Target, a sulfurtransferase TusA family protein from Alphaproteobacteria (possibly one domain of it): MDLRGLKCPLPALRTRKALAHRTPGATLIVLADDPLARLDIAHLCREGGHALDAVEPLDAGGWRFRIRTRGG

Starting design, a 91-residue minibinder: SNYYAAFLKKHGRSEKSLDELFYLIVMDTIYEFVKDIHLKDIKLSEKEIKKLSKKIMKRIRKEAKKWGLEKFFLKKEKYIRKVVLEVLRDQ

Predicted complex (target, then binder):
Amino acid sequence: MDLRGLKCPLPALRTRKALAHRTPGATLIVLADDPLARLDIAHLCREGGHALDAVEPLDAGGWRFRIRTRGG
Amino acid sequence: SNYYAAFLKKHGRSEKSLDELFYLIVMDTIYEFVKDIHLKDIKLSEKEIKKLSKKIMKRIRKEAKKWGLEKFFLKKEKYIRKVVLEVLRDQ
Repeated sequence: MDLRGLKCPLPALRTRKALAHRTPGATLIVLADDPLARLDIAHLCREGGHALDAVEPLDAGGWRFRIRTRGG
Repeated sequence: SNYYAAFLKKHGRSEKSLDELFYLIVMDTIYEFVKDIHLKDIKLSEKEIKKLSKKIMKRIRKEAKKWGLEKFFLKKEKYIRKVVLEVLRDQ
């Protein structure tokens, strides 16, 4: 899901919504470029018990997050 | 549990760190109200949205005040209200 251009805390809130609809073990890809998105997404993954498998910088700015749902 | 306290211990109390902590509080507080709505795909009327948005704004202020960040809420209140309404209307 592409959340670039959204300002904190919207990228994290949208990501939490998408994770609520995922089956356990599913992968969610998130693109975000708000400076606080890396902090917010890492926090929501920790609180929700989701694995943050990768955070990769994008050429045009921002990051690609690979999230694996833990179910539950 | 004590994530916010650990955050402050690790990152300190600079203006940047307090701003980051404030937005974590905002994100977590909004999520506490909307998680069941999103999970169950509940649709809210405009009357319900306005009532719930006031409740969320009061709780955000209360939580920010607990951590000494009420001035951040007061400074950003208009933007935070816009975010809350946007999240509630995105049903």

The target site ran from a loop (K7, C8, P9) along a helical stretch from L10 to H21, and across a second from L36 to E47. It mixed hydrophobic side chains with basic R14, R16 and K17 and acidic D40 and E47. The binder met it mainly through helices 2 and 4, with helix 1 at one edge. All structures and binding effects described here were computed from models, not measured.

## Candidate 1: Y23→F + M27→F

Binder Y23 lay against target C8, P9 and L36, and M27 against target A12, L13, D40 and H43. Together, the changes were expected to raise affinity greatly, and the candidate became the parent sequence. The binder shifted, leaving F23 on target L36 and F27 on target C8, P9, L36 and D40. Two phenyl rings plausibly suited this largely nonpolar patch, though neither could be credited alone.

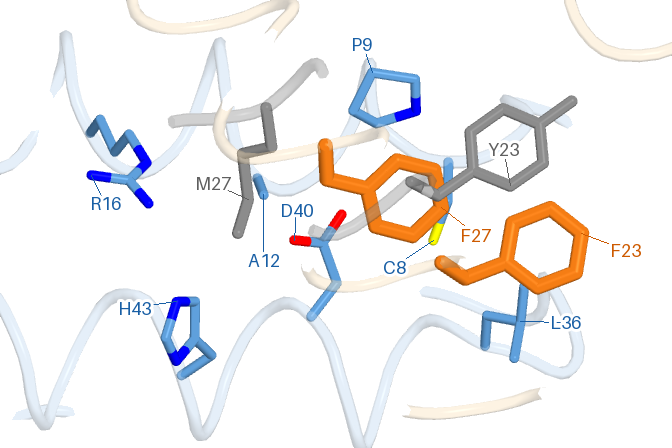
Y23→F + M27→F near target C8, P9, L36 and D40, with old side chains gray, new ones orange and target residues blue. Here and below, any dashes link polar atoms that lie close in one sampled model; some don't hold up in repeat predictions, and the text doesn't count them.

## Candidate 2: Y3→F

Binder Y3 rested on target H43 and R46, hydrogen-bonding to R46. The prediction for Y3→F was a neutral change, and it was not kept. Phenylalanine held both packing contacts without the hydrogen bond, suggesting that the hydroxyl contributed little.

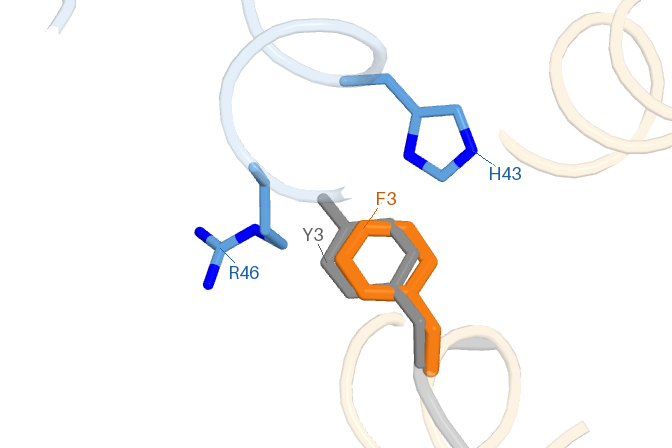
Y3→F beside target H43 and R46.

## Candidate 3: D28→K

Binder D28 touched and hydrogen-bonded to target H43, close to the like-charged E47. With D28→K, the modelled binder held the target far more loosely, so the parent sequence stood. Lysine kept the hydrogen bond, but both it and binder L24 stopped packing on H43. This disruption, and perhaps a positive charge near target R16, may have outweighed any relief from repulsion.

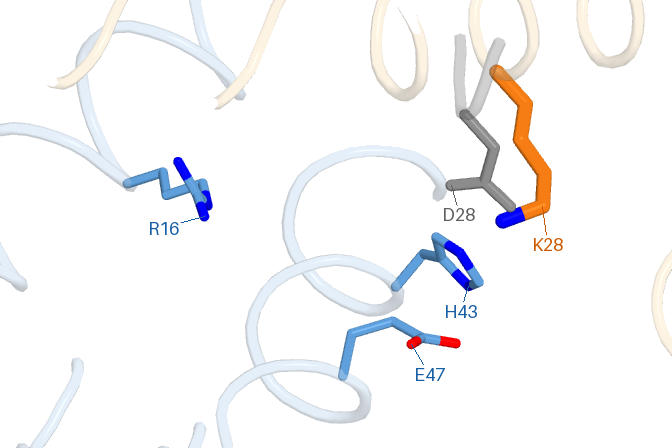
D28→K among target R16, H43 and E47.

## Candidate 4: F7→L + I30→Y

Binder F7 grazed target L39, and I30 sat on target P9. With both changes, the complex was predicted to be much less stable, and they were dropped. The binder could not be placed reliably, so no contacts explained the result. Tyrosine may have been too bulky, but either change could have been responsible.

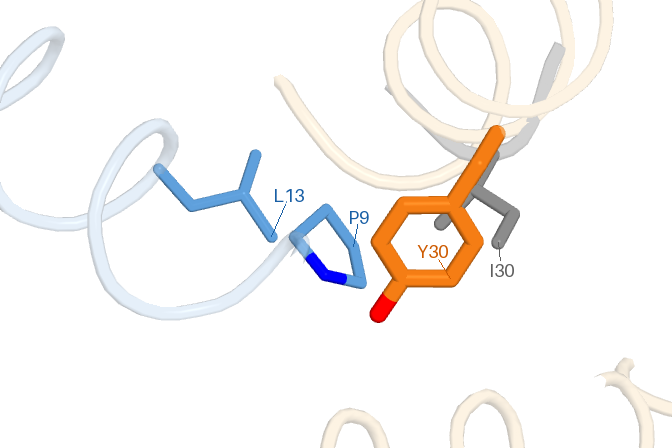
I30→Y with target P9 and L13.

## Candidate 5: D41→S

Binder D41, in a loop, formed a salt bridge with target K17. D41→S gave a much worse predicted binder and was discarded. Serine only brushed target H21, and the binder moved, with F23 replacing F27 on target C8 and P9. Losing the charge pair probably hurt this arrangement.

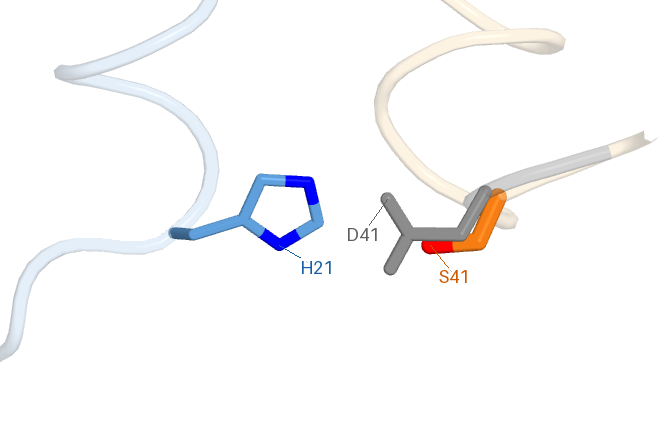
D41→S near target H21, with the old binder laid onto the new pose.

## Candidate 6: H38→W

Binder H38 contacted target L13, R14 and K17, with a backbone hydrogen bond to K17. Introducing H38→W brought a computed improvement in binding, and it entered the parent sequence. Tryptophan lay on target L13, R16 and K17, and the backbone bond moved to target H21. The broad indole probably covered the long arginine and lysine side chains well. Binder F23 again took over target C8 and P9, so that shift alone did not determine the outcome.

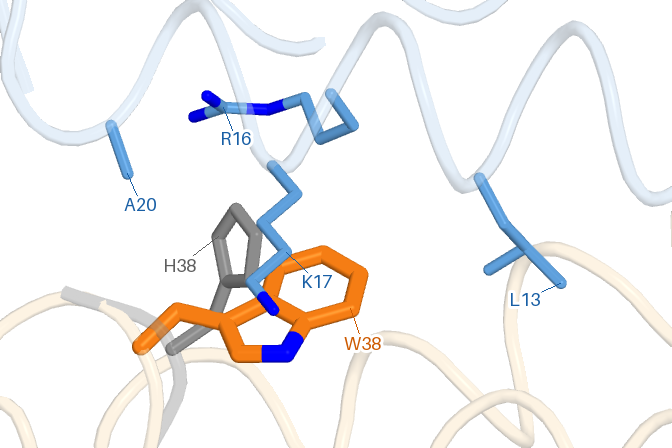
H38→W beside target L13, R16 and K17, with the old binder laid onto the new pose.

## Candidate 7: L24→M + F27→Y

Binder L24 touched target L39 and H43, while F27 now sat among target A12, L13, R16, H43 and L44. The pair was expected to leave affinity intact and was not retained. Both new residues kept the same partners, as might be anticipated from such conservative changes.

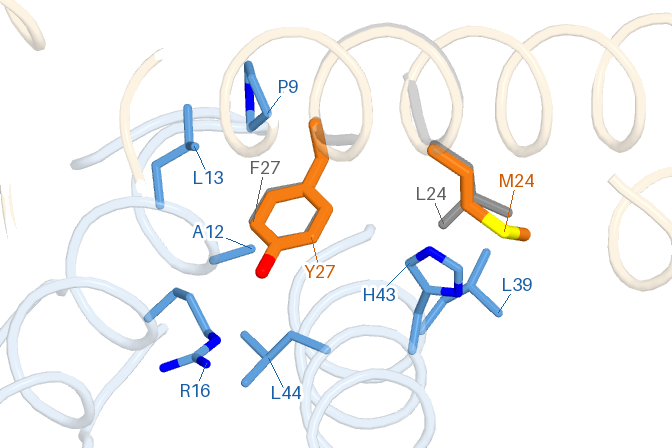
L24→M + F27→Y among target A12, L13, R16, L39, H43 and L44.

## Candidate 8: F27→Q

Binder F27 occupied that same space between the target's two helical stretches. F27→Q was a predicted improvement and was carried forward. Glutamine gave up target H43 and L44 but stayed on A12, L13 and R16, adding a hydrogen bond to R16. Binder D28 also regained the salt bridge to R16 it had at the start, while binder Y31 lost its hydrogen bond there. A slimmer, polar side chain apparently let the arginine find better partners.

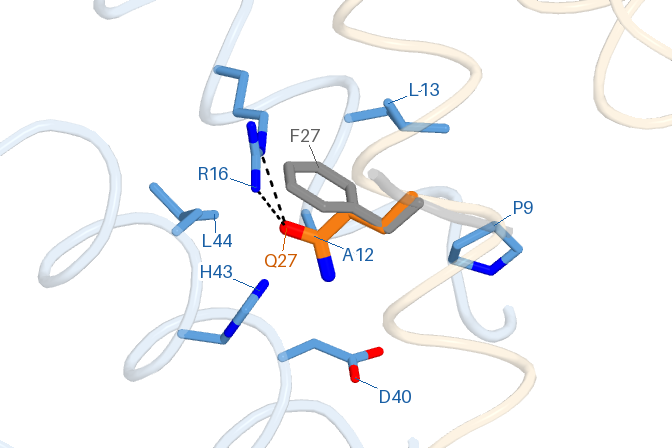
F27→Q among target A12, L13, R16 and H43.

## Candidate 9: Y31→K + L39→M

Binder Y31 packed against target R16, and binder L39 lightly touched target A20 and H21. The variant was predicted to bind more loosely and was set aside. K31 formed a salt bridge with target E47 but put a positive charge next to R16, while M39 reached target A20 and G72. Repulsion and loss of the ring were plausible causes, although neither change was tried alone.

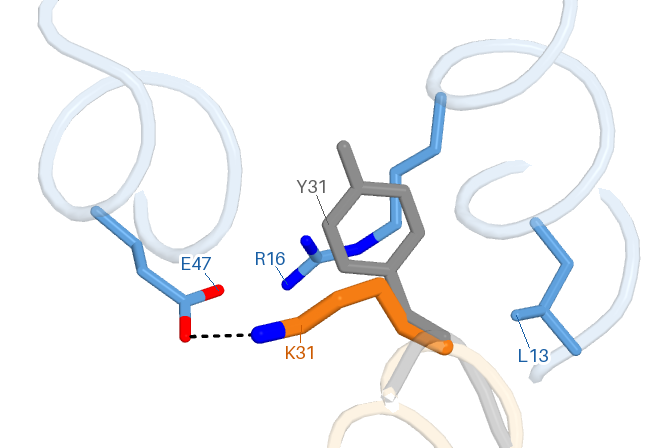
Y31→K with target L13, R16 and E47.

## Candidate 10: V83→I

Binder V83, on helix 4, covered target P9 and L10. With V83→I, the modelled complex was about as stable as before, and valine stayed. Isoleucine met the same two residues, so its extra carbon seemed to fit without adding anything useful.

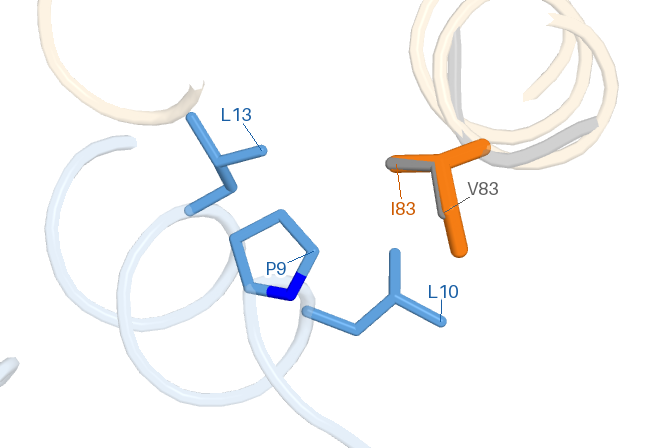
V83→I against target P9, L10 and L13.

## Candidate 11: L39→V

Binder L39 made only glancing contact with target A20 and H21. L39→V made no appreciable difference to predicted binding and was not adopted. Valine just reached A20, consistent with a peripheral position that contributed little.

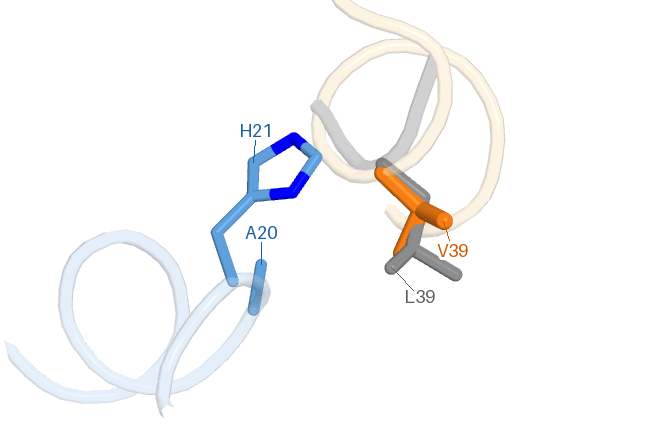
Binder L39→V near target A20 and H21.

## Candidate 12: Y3→I

Binder Y3 still lay on target H43 and R46 and hydrogen-bonded to the latter. Introducing Y3→I produced no real shift in computed binding, so tyrosine remained. Isoleucine packed on target H43 and E47 instead. Together with Y3→F, this suggested that neither the ring nor the R46 contact was essential.

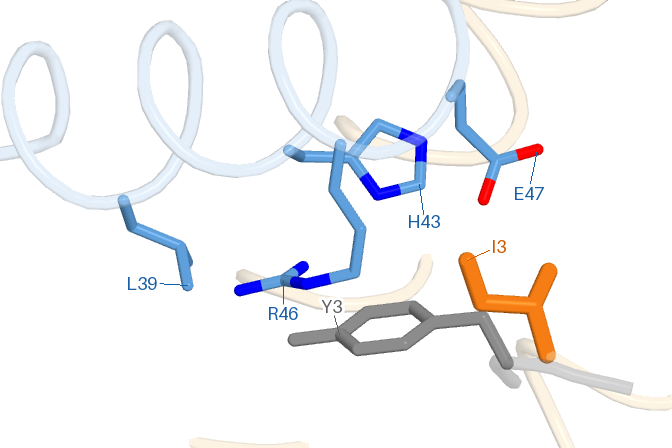
Y3→I beside target H43, R46 and E47.

## Candidate 13: L24→R + L39→K

Binder L24 rested on target H43, and binder L39 skimmed target A20 and H21. These changes were expected to lower affinity sharply and were rejected. R24 gained a salt bridge to target D40 and a hydrogen bond to the backbone of target L39, while K39 found no lasting partner. Binder F7 and E20 came off target L39, and binder Y3 lost its bond to target R46. The new polar contacts apparently could not repay the disturbed packing.

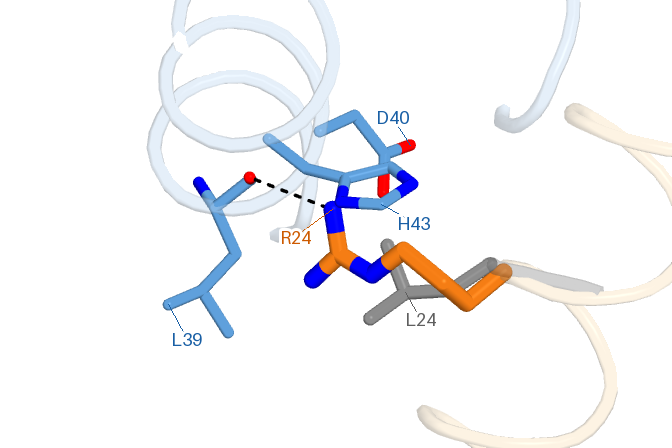
L24→R among target L39, D40 and H43.

## Candidate 14: F7→Y

Binder F7 leaned on target L39. F7→Y came out as a neutral change in the prediction, leaving the parent sequence as it was. Tyrosine kept that contact, and its hydroxyl found no target partner, which probably explained the lack of effect.

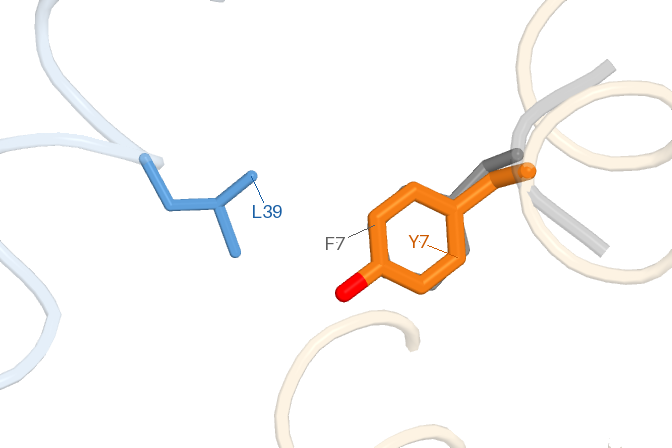
F7→Y against target L39.

## Candidate 15: L24→W + Y79→H

Binder L24 contacted target H43, while Y79 lay on target K7 and hydrogen-bonded to the backbone of target C8. The modelled variant bound more loosely and was not kept. H79 preserved both interactions. W24 packed on target D40 and H43 and bonded to the backbone of target L39, but helix 1 rearranged and binder F7 left that leucine. Tryptophan's bulk was the likelier cause, though it was not isolated.

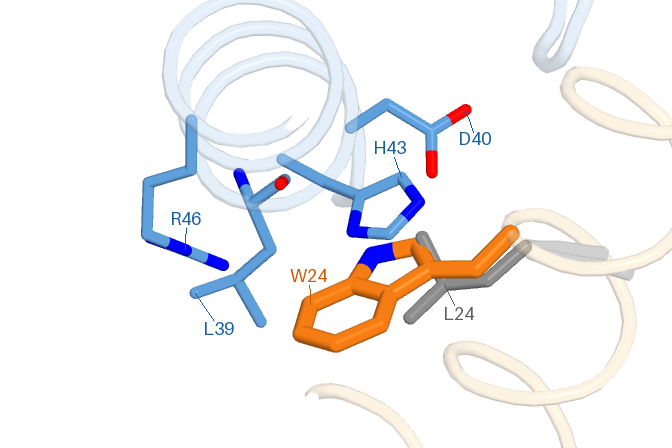
L24→W among target L39, D40, H43 and R46.

## Candidate 16: Q27→E

Binder Q27 touched target A12, L13 and R16 and hydrogen-bonded to R16. With Q27→E, the complex was predicted to be less stable, so glutamine stayed. Glutamate kept the packing and formed a salt bridge with R16, but also sat near target D40. Since the two side chains are almost the same shape, repulsion and the cost of burying a charge were the likely reasons.

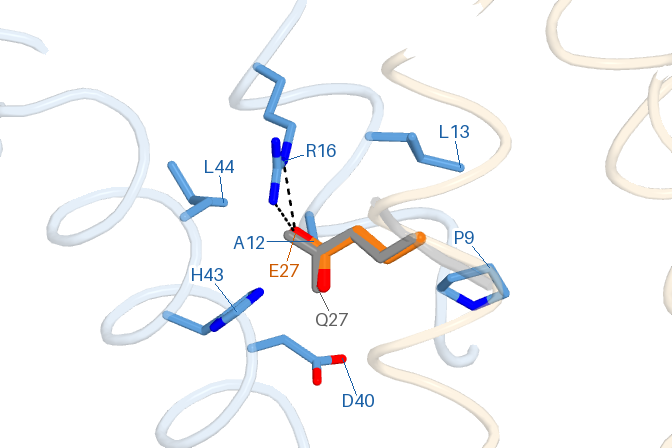
Q27→E among target A12, L13, R16 and D40.

## Candidate 17: L24→R

Binder L24 packed against target H43. L24→R on its own gave a far worse predicted binder and was dropped. Arginine touched H43 and bonded to the backbone of target L39, but binder Y3 lost target R46 and binder F7 lost target L39. This change could therefore account for candidate 13 without L39→K. Like tryptophan, arginine seemed to unsettle helix 1, with its charge perhaps adding to the cost.

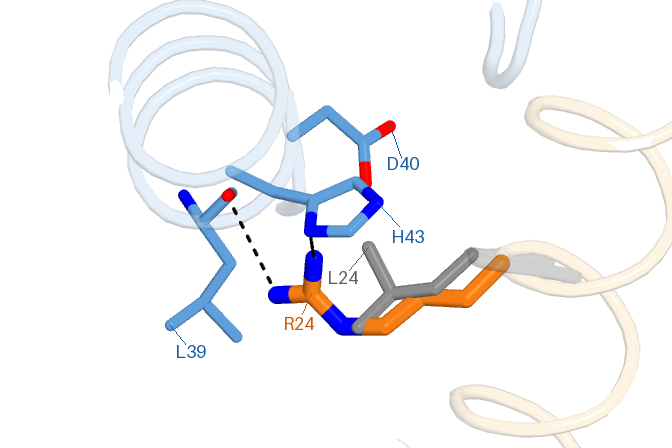
L24→R beside target L39, D40 and H43.

## Candidate 18: Y4→F

Binder Y4 only just reached target H43. Introducing Y4→F left predicted binding essentially unchanged, and it was not taken up. Phenylalanine made the same faint contact, so the hydroxyl appeared unimportant.

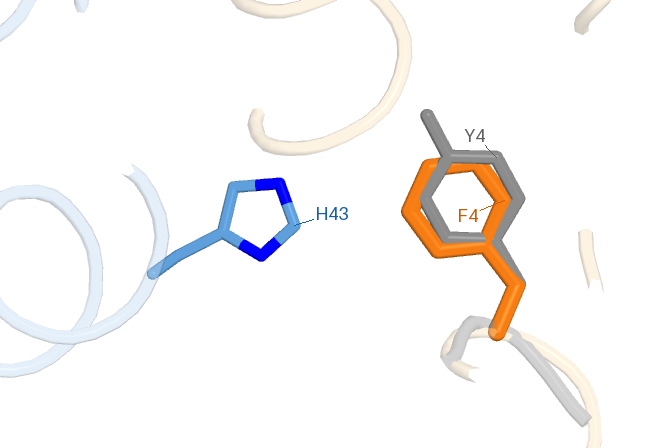
Y4→F near target H43.

## The resulting design and the target's preferences

The best design was candidate 8, which differed from the start by Y23→F + M27→Q + H38→W. It was predicted to bind far better, with a confidently modelled interface.

Final sequence: SNYYAAFLKKHGRSEKSLDELFFLIVQDTIYEFVKDIWLKDIKLSEKEIKKLSKKIMKRIRKEAKKWGLEKFFLKKEKYIRKVVLEVLRDQ

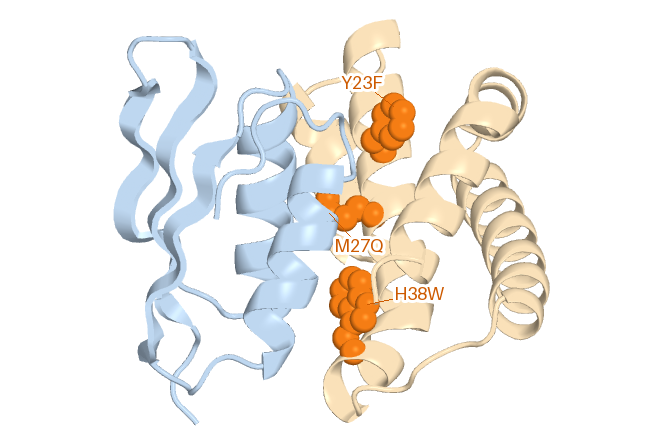
The whole final complex, with the target pale blue, the binder pale orange and side chains that differ from the start as orange spheres.

The predictions favored nonpolar cover for target C8, P9, L10 and L13, supplied by binder F23, I30, V83 and V87. Around target R16, they favored a neutral hydrogen-bonding glutamine at binder position 27, aspartate at 28 and a broad aromatic at 38, with Y31 also lying on the arginine. Position 24 suited a moderate hydrophobic side chain, leucine or methionine, against target H43. Binder E86 and D90 paired with target R14, and D90 with K17, though neither was varied. Binder positions 3, 4, 7, 39 and 83 tolerated certain uncharged replacements without gain.

The predictions disfavored arginine at binder position 24, glutamate at 27, lysine at 28 and serine in place of D41. Tryptophan at 24, tyrosine at 30 and lysine at 31 were also suspect, but appeared only in paired changes. A new salt bridge did not help predicted binding when it came with a nearby like charge or disturbed the surrounding packing.